# Substitutions in a nanobody against a Myxococcota peptidoglycan binding-like domain

The starting design is a nanobody that sits with all three CDRs and some framework against its target, a peptidoglycan binding-like domain-containing protein from Myxococcota.

Target: MLKMGDRGPRVRVLQEKLVKLGYEPVKVDGIFGQITQWAVLNVQAMFGYTIDGLVGQGTQRLLDAQLGYGWCAKNEDAMLLALKAQGLVGRDRLGATWA

Starting nanobody: QVQLQESGGGLVQAGGSLRLSCAASGSILNMLFLDWDRQAPGKQRELVATILGFRTIKYADSVKGRFTISRDNAKNTVYLQMNSLKPEDTAVYYCNATELLPGGRLREYWGQGTQVTVSS

This is the structural model for those sequences.
């Protein structure tokens, strides 16, 4: 299990996966910091996983599966829809019209 | 904890331009939303512009084509460029940021606001 504060080669491998999935702000430095946690929380929310920032076997399999499918987080509207479906967005920011 | 401070407001004639800045005391890269809201006297606060994640941008219809939100991640600053200003744009403008936390909760950070007054 990888989490905030961890460091080393396993964290670098995680960060490489997150960058390939489209979380470009993630720095591949082997330090599980705030930006790495941000990316993990977002991918967990996107796919309906527990949003805990903990990278166990379930989250590792999710990352590997989505890399294999070629999924990329560039479609942030889809991320917002998933967050809304989970009740995590208090204001409607996905309306097609703000008029 | 992140603190937000707006600046760049003032008095301007209709048709004029202003650029608002929102300086953050910490990283804005980890924010789910970076927003500009405004509140005119006697009216409810309204969302004017938003950045979702790091590149998706949306605007209220009343400001589309006139206002542009942007960010400078190196300076931890969010901007609102306001062109072709109208008297109805008169309001206090607020910067806010929303962080997604472990446990699926949202934490909001708000600035104190900057007054924009557009005279006819």
């Amino acid at each position: 299990m990888l989490k905030m504060g961890d460091r080393g080669p396993r964290v670098r491998v995680l960060q490489e996966k997150l960058v390939k999935l489209g979380y470009e702000p993630v720095k591949v430095d082997g330090i599980f910091g705030q930006i790495t946690q941000w990316a993990v929380l977002n991918v967990q929310a996107m796919f309906g996983y527990t949003i805990d920032g903990l990278v166990g076997q379930g989250t590792q399999r999710l990352l590997d599966a989505q890399l294999g499918y070629g999924w990329c987080a560039k479609n942030e509207d889809a991320m917002l829809l998933a967050l809304k479906a989970q009740g995590l967005v208090g204001r409607d920011r996905l309306g097609a019209t703000w008029a | 904890q992140v603190q937000l401070q707006e600046s760049g407001g003032g008095l301007v004639q209709a048709g004029g331009s202003l650029r608002l800045s929102c300086a953050a005391s910490g990283s804005i890269l980890n924010m789910l939303f970076l927003d500009w809201d405004r509140q005119a006297p006697g009216k409810q606060r309204e969302l004017v512009a938003t950045i979702l994640g790091f590149r998706t941008i949306k605007y209220a219809d009343s400001v589309k084509g006139r206002f542009t939100i942007s960010r400078d991640n190196a300076k931890n600053t969010v901007y609102l460029q306001m062109n072709s200003l109208k008297p109805e744009d008169t309001a206090v403008y607020y910067c806010n940021a929303t962080e997604l936390l472990p446990g699926g909760r949202l934490r909001e950070y708000w600035g104190q606001g900057t007054q924009v007054t557009v005279s006819s």

Numbering is sequential along each chain, not an antibody scheme. Binder Leu32, Phe33 and Leu52 cover a hydrophobic patch formed by target Met79, Leu80 and Leu83. Binder Asp35 and Asp37 face target Arg91 and Arg93, CDR2 hydrogen-bonds to target Glu76, and CDR3 reaches target Leu41, Ile51 and Leu88.

Every structure and effect on binding here comes from a prediction model rather than a measurement. Each trial modifies the best nanobody so far, called the reference.

## Trial 1: L32H/R55Q/T56K

L32H/R55Q/T56K ranks lower than the starting design. No reliable pose emerges, so only the old contacts offer clues. Binder Leu32 loses its aliphatic character beside target Leu83, Arg55 gives up the charge that pairs with target Glu24, and Thr56 loses its hydroxyl near target Glu76. Any of these could contribute.

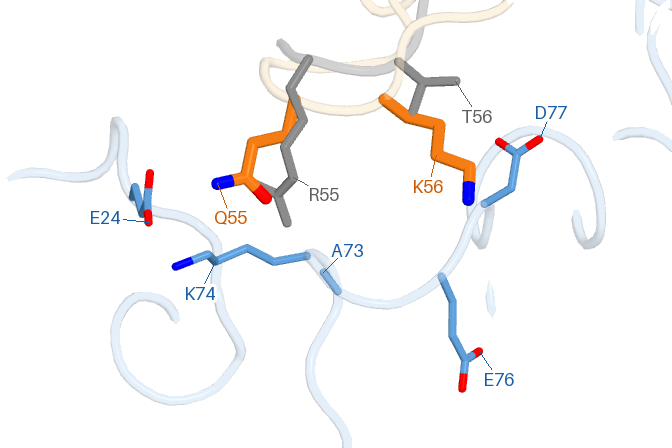
R55Q/T56K near target Glu24, Lys74 and Glu76, with old side chains gray, new ones orange and target residues blue. In every panel, a dashed line is a polar contact in that particular model; the text follows the consensus of the predictions, so the two can differ.

## Trial 2: L52I/G53R

With L52I/G53R, the modelled interface deteriorates sharply. In the reference, binder Leu52 lies against target Glu76, Met79 and Leu80, while Gly53 only grazes that glutamate. Isoleucine's earlier branch may fit poorly, but the variant's placement is uncertain and this trial cannot separate the substitutions.

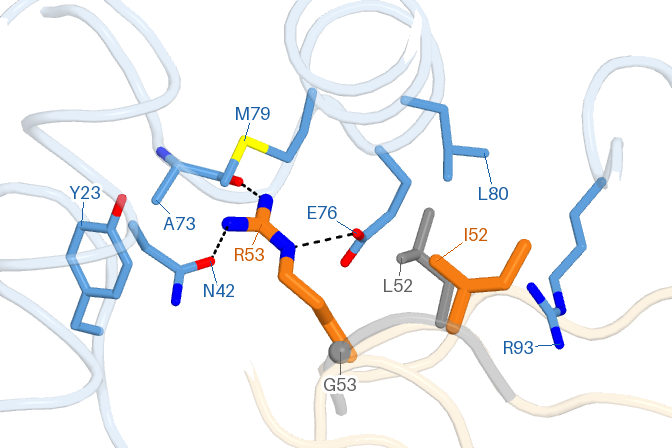
L52I/G53R near target Glu76, Met79 and Leu80.

## Trial 3: L100I/L106S

L100I/L106S is predicted to destabilize the complex greatly. The original leucines touch target Leu41 and Leu88, respectively. Serine removes much of one hydrophobic side chain, a plausible cost, though there is no dependable pose to check.

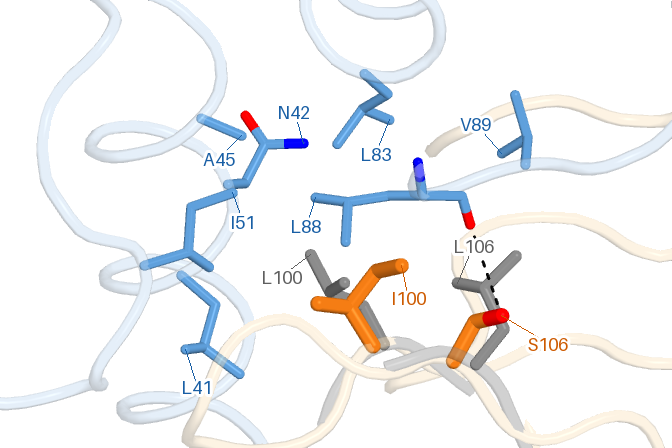
L100I/L106S near target Leu41 and Leu88.

## Trial 4: L52F/L106F

L52F/L106F ranks far lower and cannot be placed with confidence. Both sites stay hydrophobic, which suggests a shape problem: rigid rings may not fit where the leucines meet target Met79, Leu80 and Leu88.

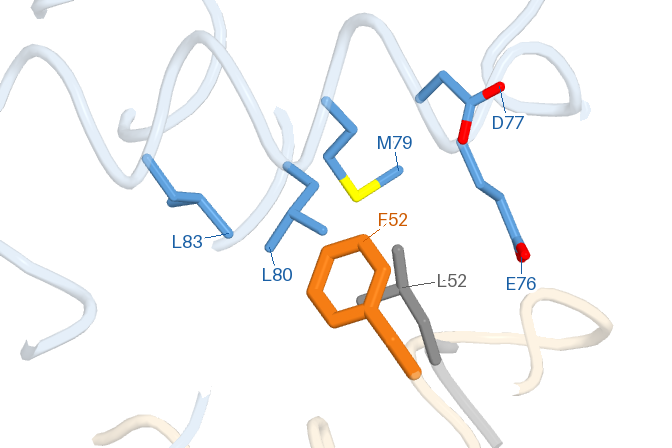
L52F near target Glu76, Met79 and Leu80.

## Trial 5: R55H/G103A

The modelled interface deteriorates with R55H/G103A, leaving the pose uncertain. Mostly neutral histidine is a poor salt-bridge partner for target Glu24. Binder Gly103 makes a backbone hydrogen bond to target Ile51, and alanine might disfavor the conformation this requires.

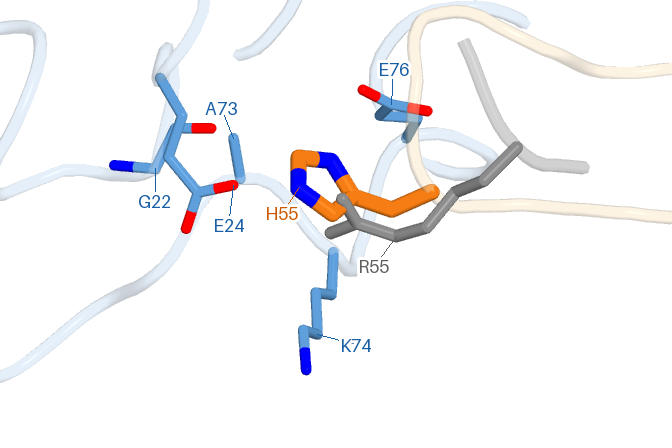
R55H near target Glu24 and Lys74.

## Trial 6: R55Q/P102N

R55Q/P102N ranks far lower, so the starting design remains the reference. Binder Arg55 loses its charge, and the Pro102 ring resting on target Leu41 becomes a polar amide. CDR3 may lose both packing and rigidity, but no trustworthy pose confirms this.

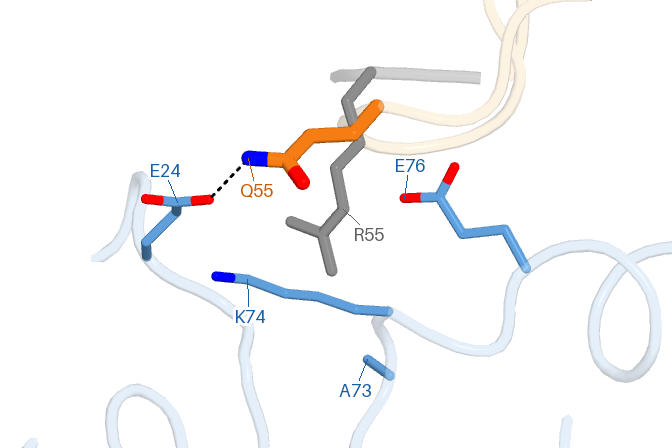
R55Q beside target Glu24 and Lys74.

## Trial 7: G53R/R55F

G53R/R55F is predicted to stabilize the complex and becomes the reference. Where glycine offered almost nothing, binder Arg53 forms a salt bridge with target Glu76, hydrogen-bonds to target Asn42 and the Ala73 backbone, and touches target Met79. Binder Phe55 lies against target Lys74 and Glu76, as the neighboring Phe54 now does too.

These gains apparently outweigh the lost salt bridges to target Glu24 and Asp77. Since Arg53 can be accommodated, L52I becomes the likelier problem in trial 2.

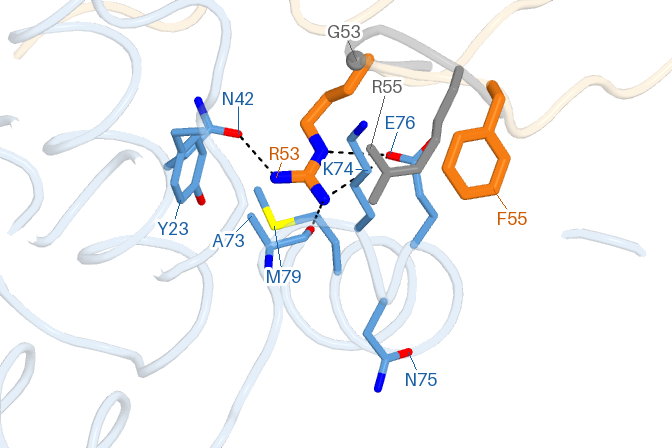
G53R/R55F among target Asn42, Ala73, Lys74, Glu76 and Met79.

## Trial 8: F33Q/P102E

F33Q/P102E ranks far below the new reference, with no convincing pose. Glutamine removes the ring that meets target Val89, Arg93 and Trp98. Glutamate replaces a proline touching target Leu41 and Asp52, so charge repulsion could add to the lost packing.

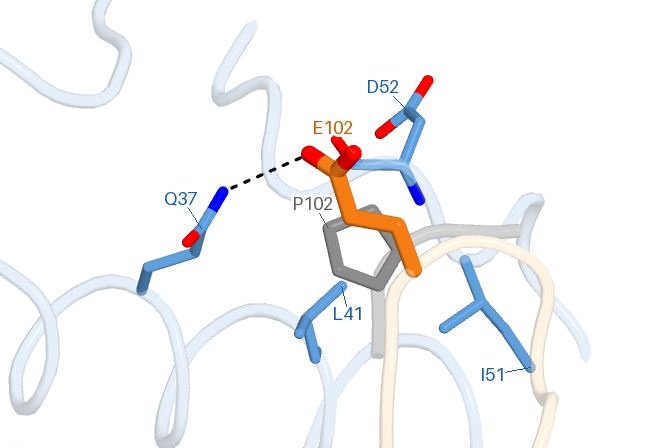
P102E near target Leu41 and Asp52.

## Trial 9: N30V/E99Q

The modelled interface improves with N30V/E99Q, and both are carried forward. Binder Val30 keeps asparagine's contact with target Trp38 and adds target Gln34 and Ile35, consistent with a largely nonpolar helix face. Binder position 99 only brushes target Gln34 before and after, although removing its charge could also matter.

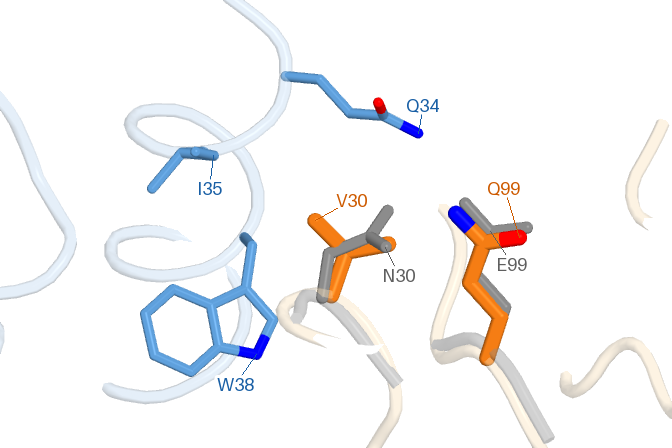
N30V/E99Q near target Gln34, Ile35 and Trp38.

## Trial 10: L29I/D35E

L29I/D35E ranks higher and becomes the reference. Binder position 29, by now against target Pro25, keeps that contact. The longer Glu35 lies along target Arg93 and retains that salt bridge, but lacks aspartate's bridge to target Arg91. Binder Leu47 also picks up target Leu94. These mixed changes do not clearly explain the gain.

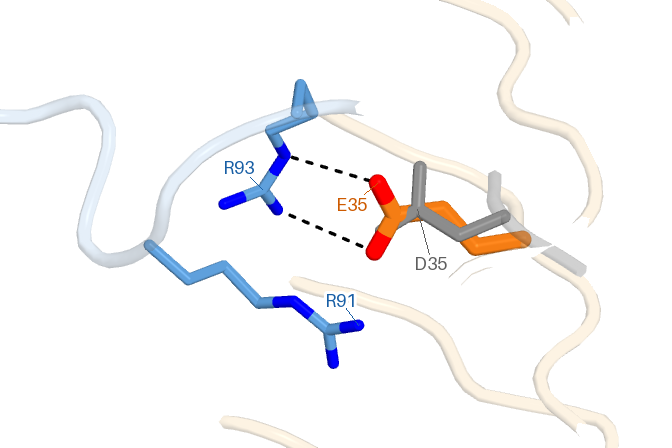
D35E beside target Arg91 and Arg93.

## Trial 11: R53Q/T56S/L100I

R53Q/T56S/L100I leaves the ranking essentially unchanged and is not kept. Binder Gln53 gives up the salt bridge to target Glu76 but hydrogen-bonds to target Trp38 and Asn42. Ser56 adds hydrogen bonds from the binder to target Glu76, while binder Ile100 loses target Leu88. Gains and losses may cancel.

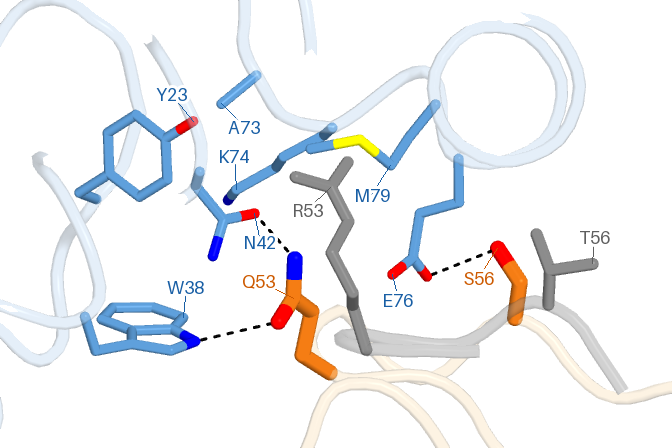
R53Q/T56S near target Trp38, Asn42 and Glu76.

## Trial 12: R53Q/Y59I/L101I

R53Q/Y59I/L101I improves the modelled interface, and all three enter the reference. Binder Gln53 again uses its amide to engage target Trp38 and Asn42, and binder Lys58 regains its salt bridge with target Asp77. Binder Ile59 meets target Ala99, whereas tyrosine only skimmed target Leu94. Position 101 of the binder stays peripheral. Because R53Q also appears in the neutral trial 11, the accompanying substitutions seem to decide the difference.

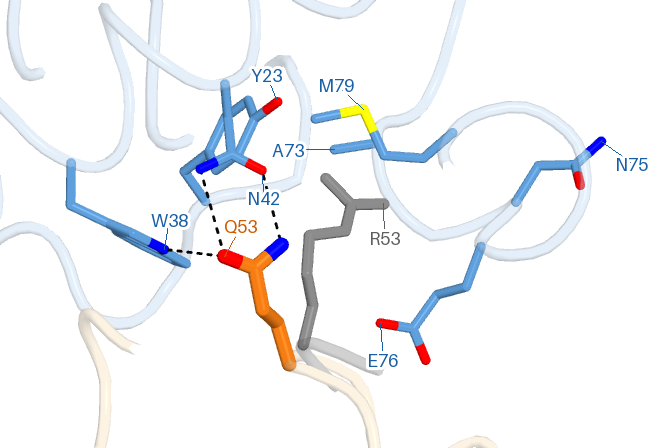
R53Q among target Trp38, Asn42, Glu76 and Met79.

## Trial 13: L32A/L100F

L32A/L100F is predicted to destabilize the complex. Binder Ala32 no longer reaches target Leu83. Binder Phe100 does, and also touches target Leu41, Asn42 and Ala45, but leaves target Ile51. The backbone hydrogen bond from binder Ile29 to target Trp38 disappears too. The ring's extra contacts apparently fail to compensate.

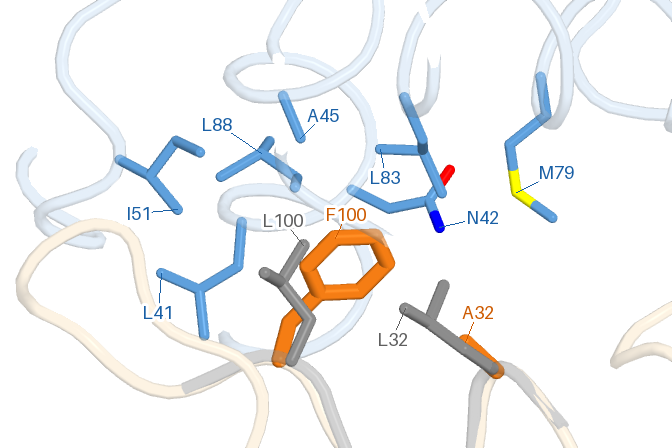
L32A/L100F near target Leu41, Ala45 and Leu83.

## Trial 14: I29F/F33W

With I29F/F33W, the design ranks far lower. Binder Phe29 retains target Pro25 but loses target Ile35 and Trp38, including the backbone hydrogen bond. Binder Trp33 keeps target Leu80 and Arg93 and adds Leu83. The visible losses point to position 29, though either larger ring might displace CDR1.

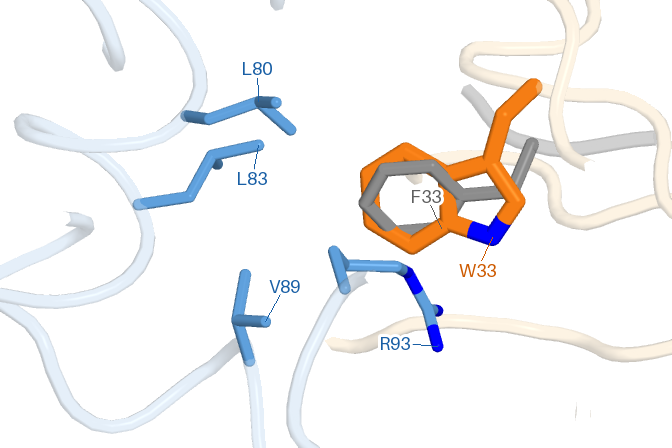
F33W near target Leu80, Leu83 and Arg93.

## Trial 15: S27D/I29N/F54V

The modelled interface deteriorates greatly with S27D/I29N/F54V. Binder Asp27, like serine, makes little contact, while Asn29 loses target Ile35 and Trp38. Binder Val54 touches target Pro25 and Trp38 but misses target Tyr23, Ala73, Lys74 and Glu76, which phenylalanine reached. Binder Gln53 also releases target Trp38, suggesting that packing around this tryptophan loosens broadly.

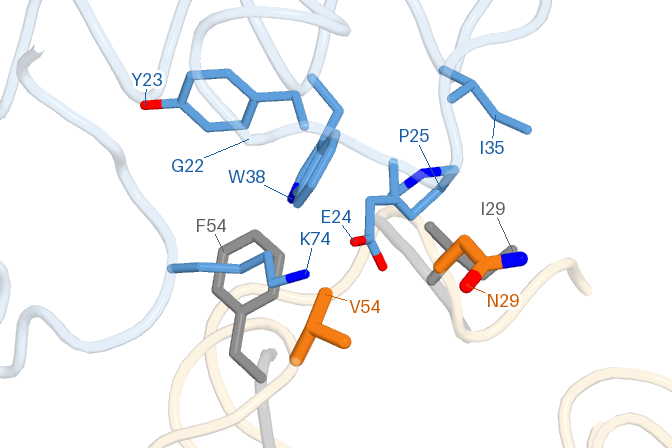
I29N/F54V near target Tyr23, Pro25, Ile35 and Trp38.

## Trial 16: L32F/F55Y/G104S

L32F/F55Y/G104S ranks lower. Binder Phe32 adds target Asn42 and Met79 to its Leu83 contact, and binder Tyr55 preserves the backbone bond to target Glu76. Binder Ser104, however, loses glycine's backbone hydrogen bond with target Ile51. That may be the cost, although crowding at position 32 is also possible.

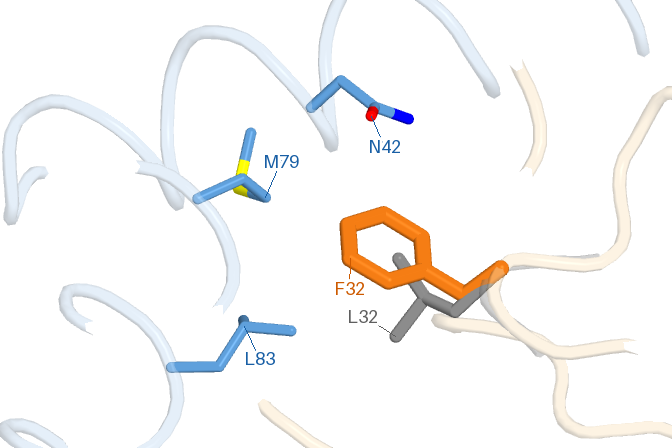
L32F near target Asn42, Met79 and Leu83.

## Trial 17: L32G/L100I/I101L

L32G/L100I/I101L is predicted to destabilize the complex severely. Binder Gly32 makes no consistent contact, Ile100 shifts from target Leu41 and Ile51 to Leu83, and binder Leu101 stays marginal. Binder Ile29 again loses its backbone bond to target Trp38. The resemblance to trial 13 suggests that Leu32 helps seat the binder's loops.

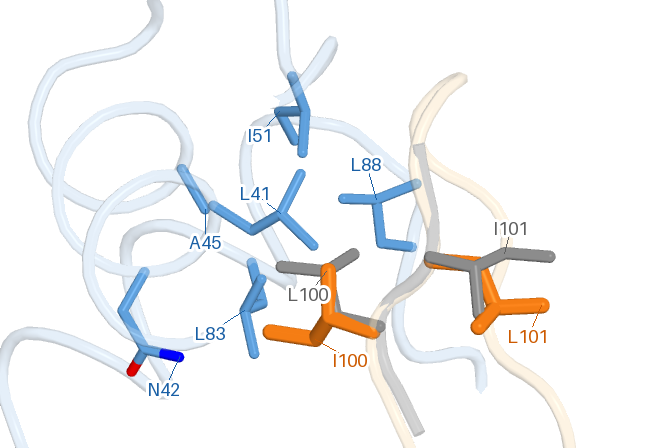
L100I/I101L near target Leu41, Ile51 and Leu83.

## The final design: L29I/N30V/D35E/G53Q/R55F/Y59I/E99Q/L101I

The best design is the reference from trial 12, which builds on trials 7, 9 and 10. It ranks far higher than the start, and its interface is confidently predicted.

Final nanobody: QVQLQESGGGLVQAGGSLRLSCAASGSIIVMLFLEWDRQAPGKQRELVATILQFFTIKIADSVKGRFTISRDNAKNTVYLQMNSLKPEDTAVYYCNATQLIPGGRLREYWGQGTQVTVSS

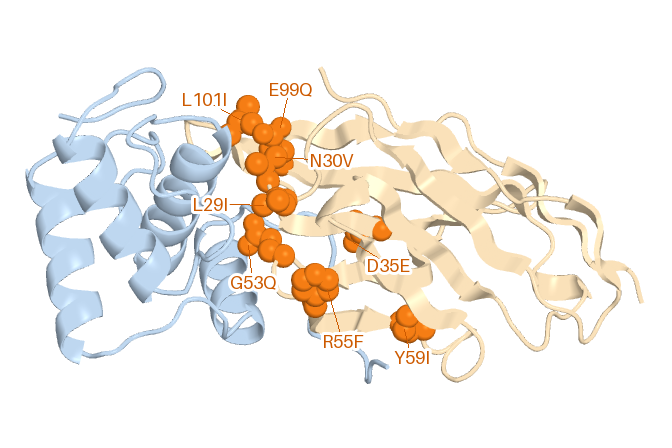
The final complex, with the target pale blue, the binder pale orange and side chains that differ from the start as orange spheres.

## What this target wants from a binder

Substitutions always come in groups here, so individual preferences are inferences.

Around target Trp38, the predictions favor branched aliphatic residues at binder positions 29 and 30, an aromatic Phe54, and a hydrogen-bonding glutamine or arginine at 53. Against target Leu80 and Leu83, they favor keeping binder Leu32, Phe33 and Leu52.

The favored polar contacts pair binder Glu35 with target Arg91 and Arg93 (both bridged in the final model), binder Asp37 with target Arg91, and binder Lys58 with target Asp77. The CDR2 backbone holds target Glu76, and binder position 55 can be phenylalanine without pairing with target Glu24.

In CDR3, the predictions favor Leu100 and Pro102 against target Leu41, Leu106 against target Leu88, and glycines at 103 and 104 for backbone bonds to target Ile51.

They disfavor designs that shrink the hydrophobic anchors, make them polar, enlarge them with rings or replace those glycines. Extra bulk often adds contacts while the design still ranks lower.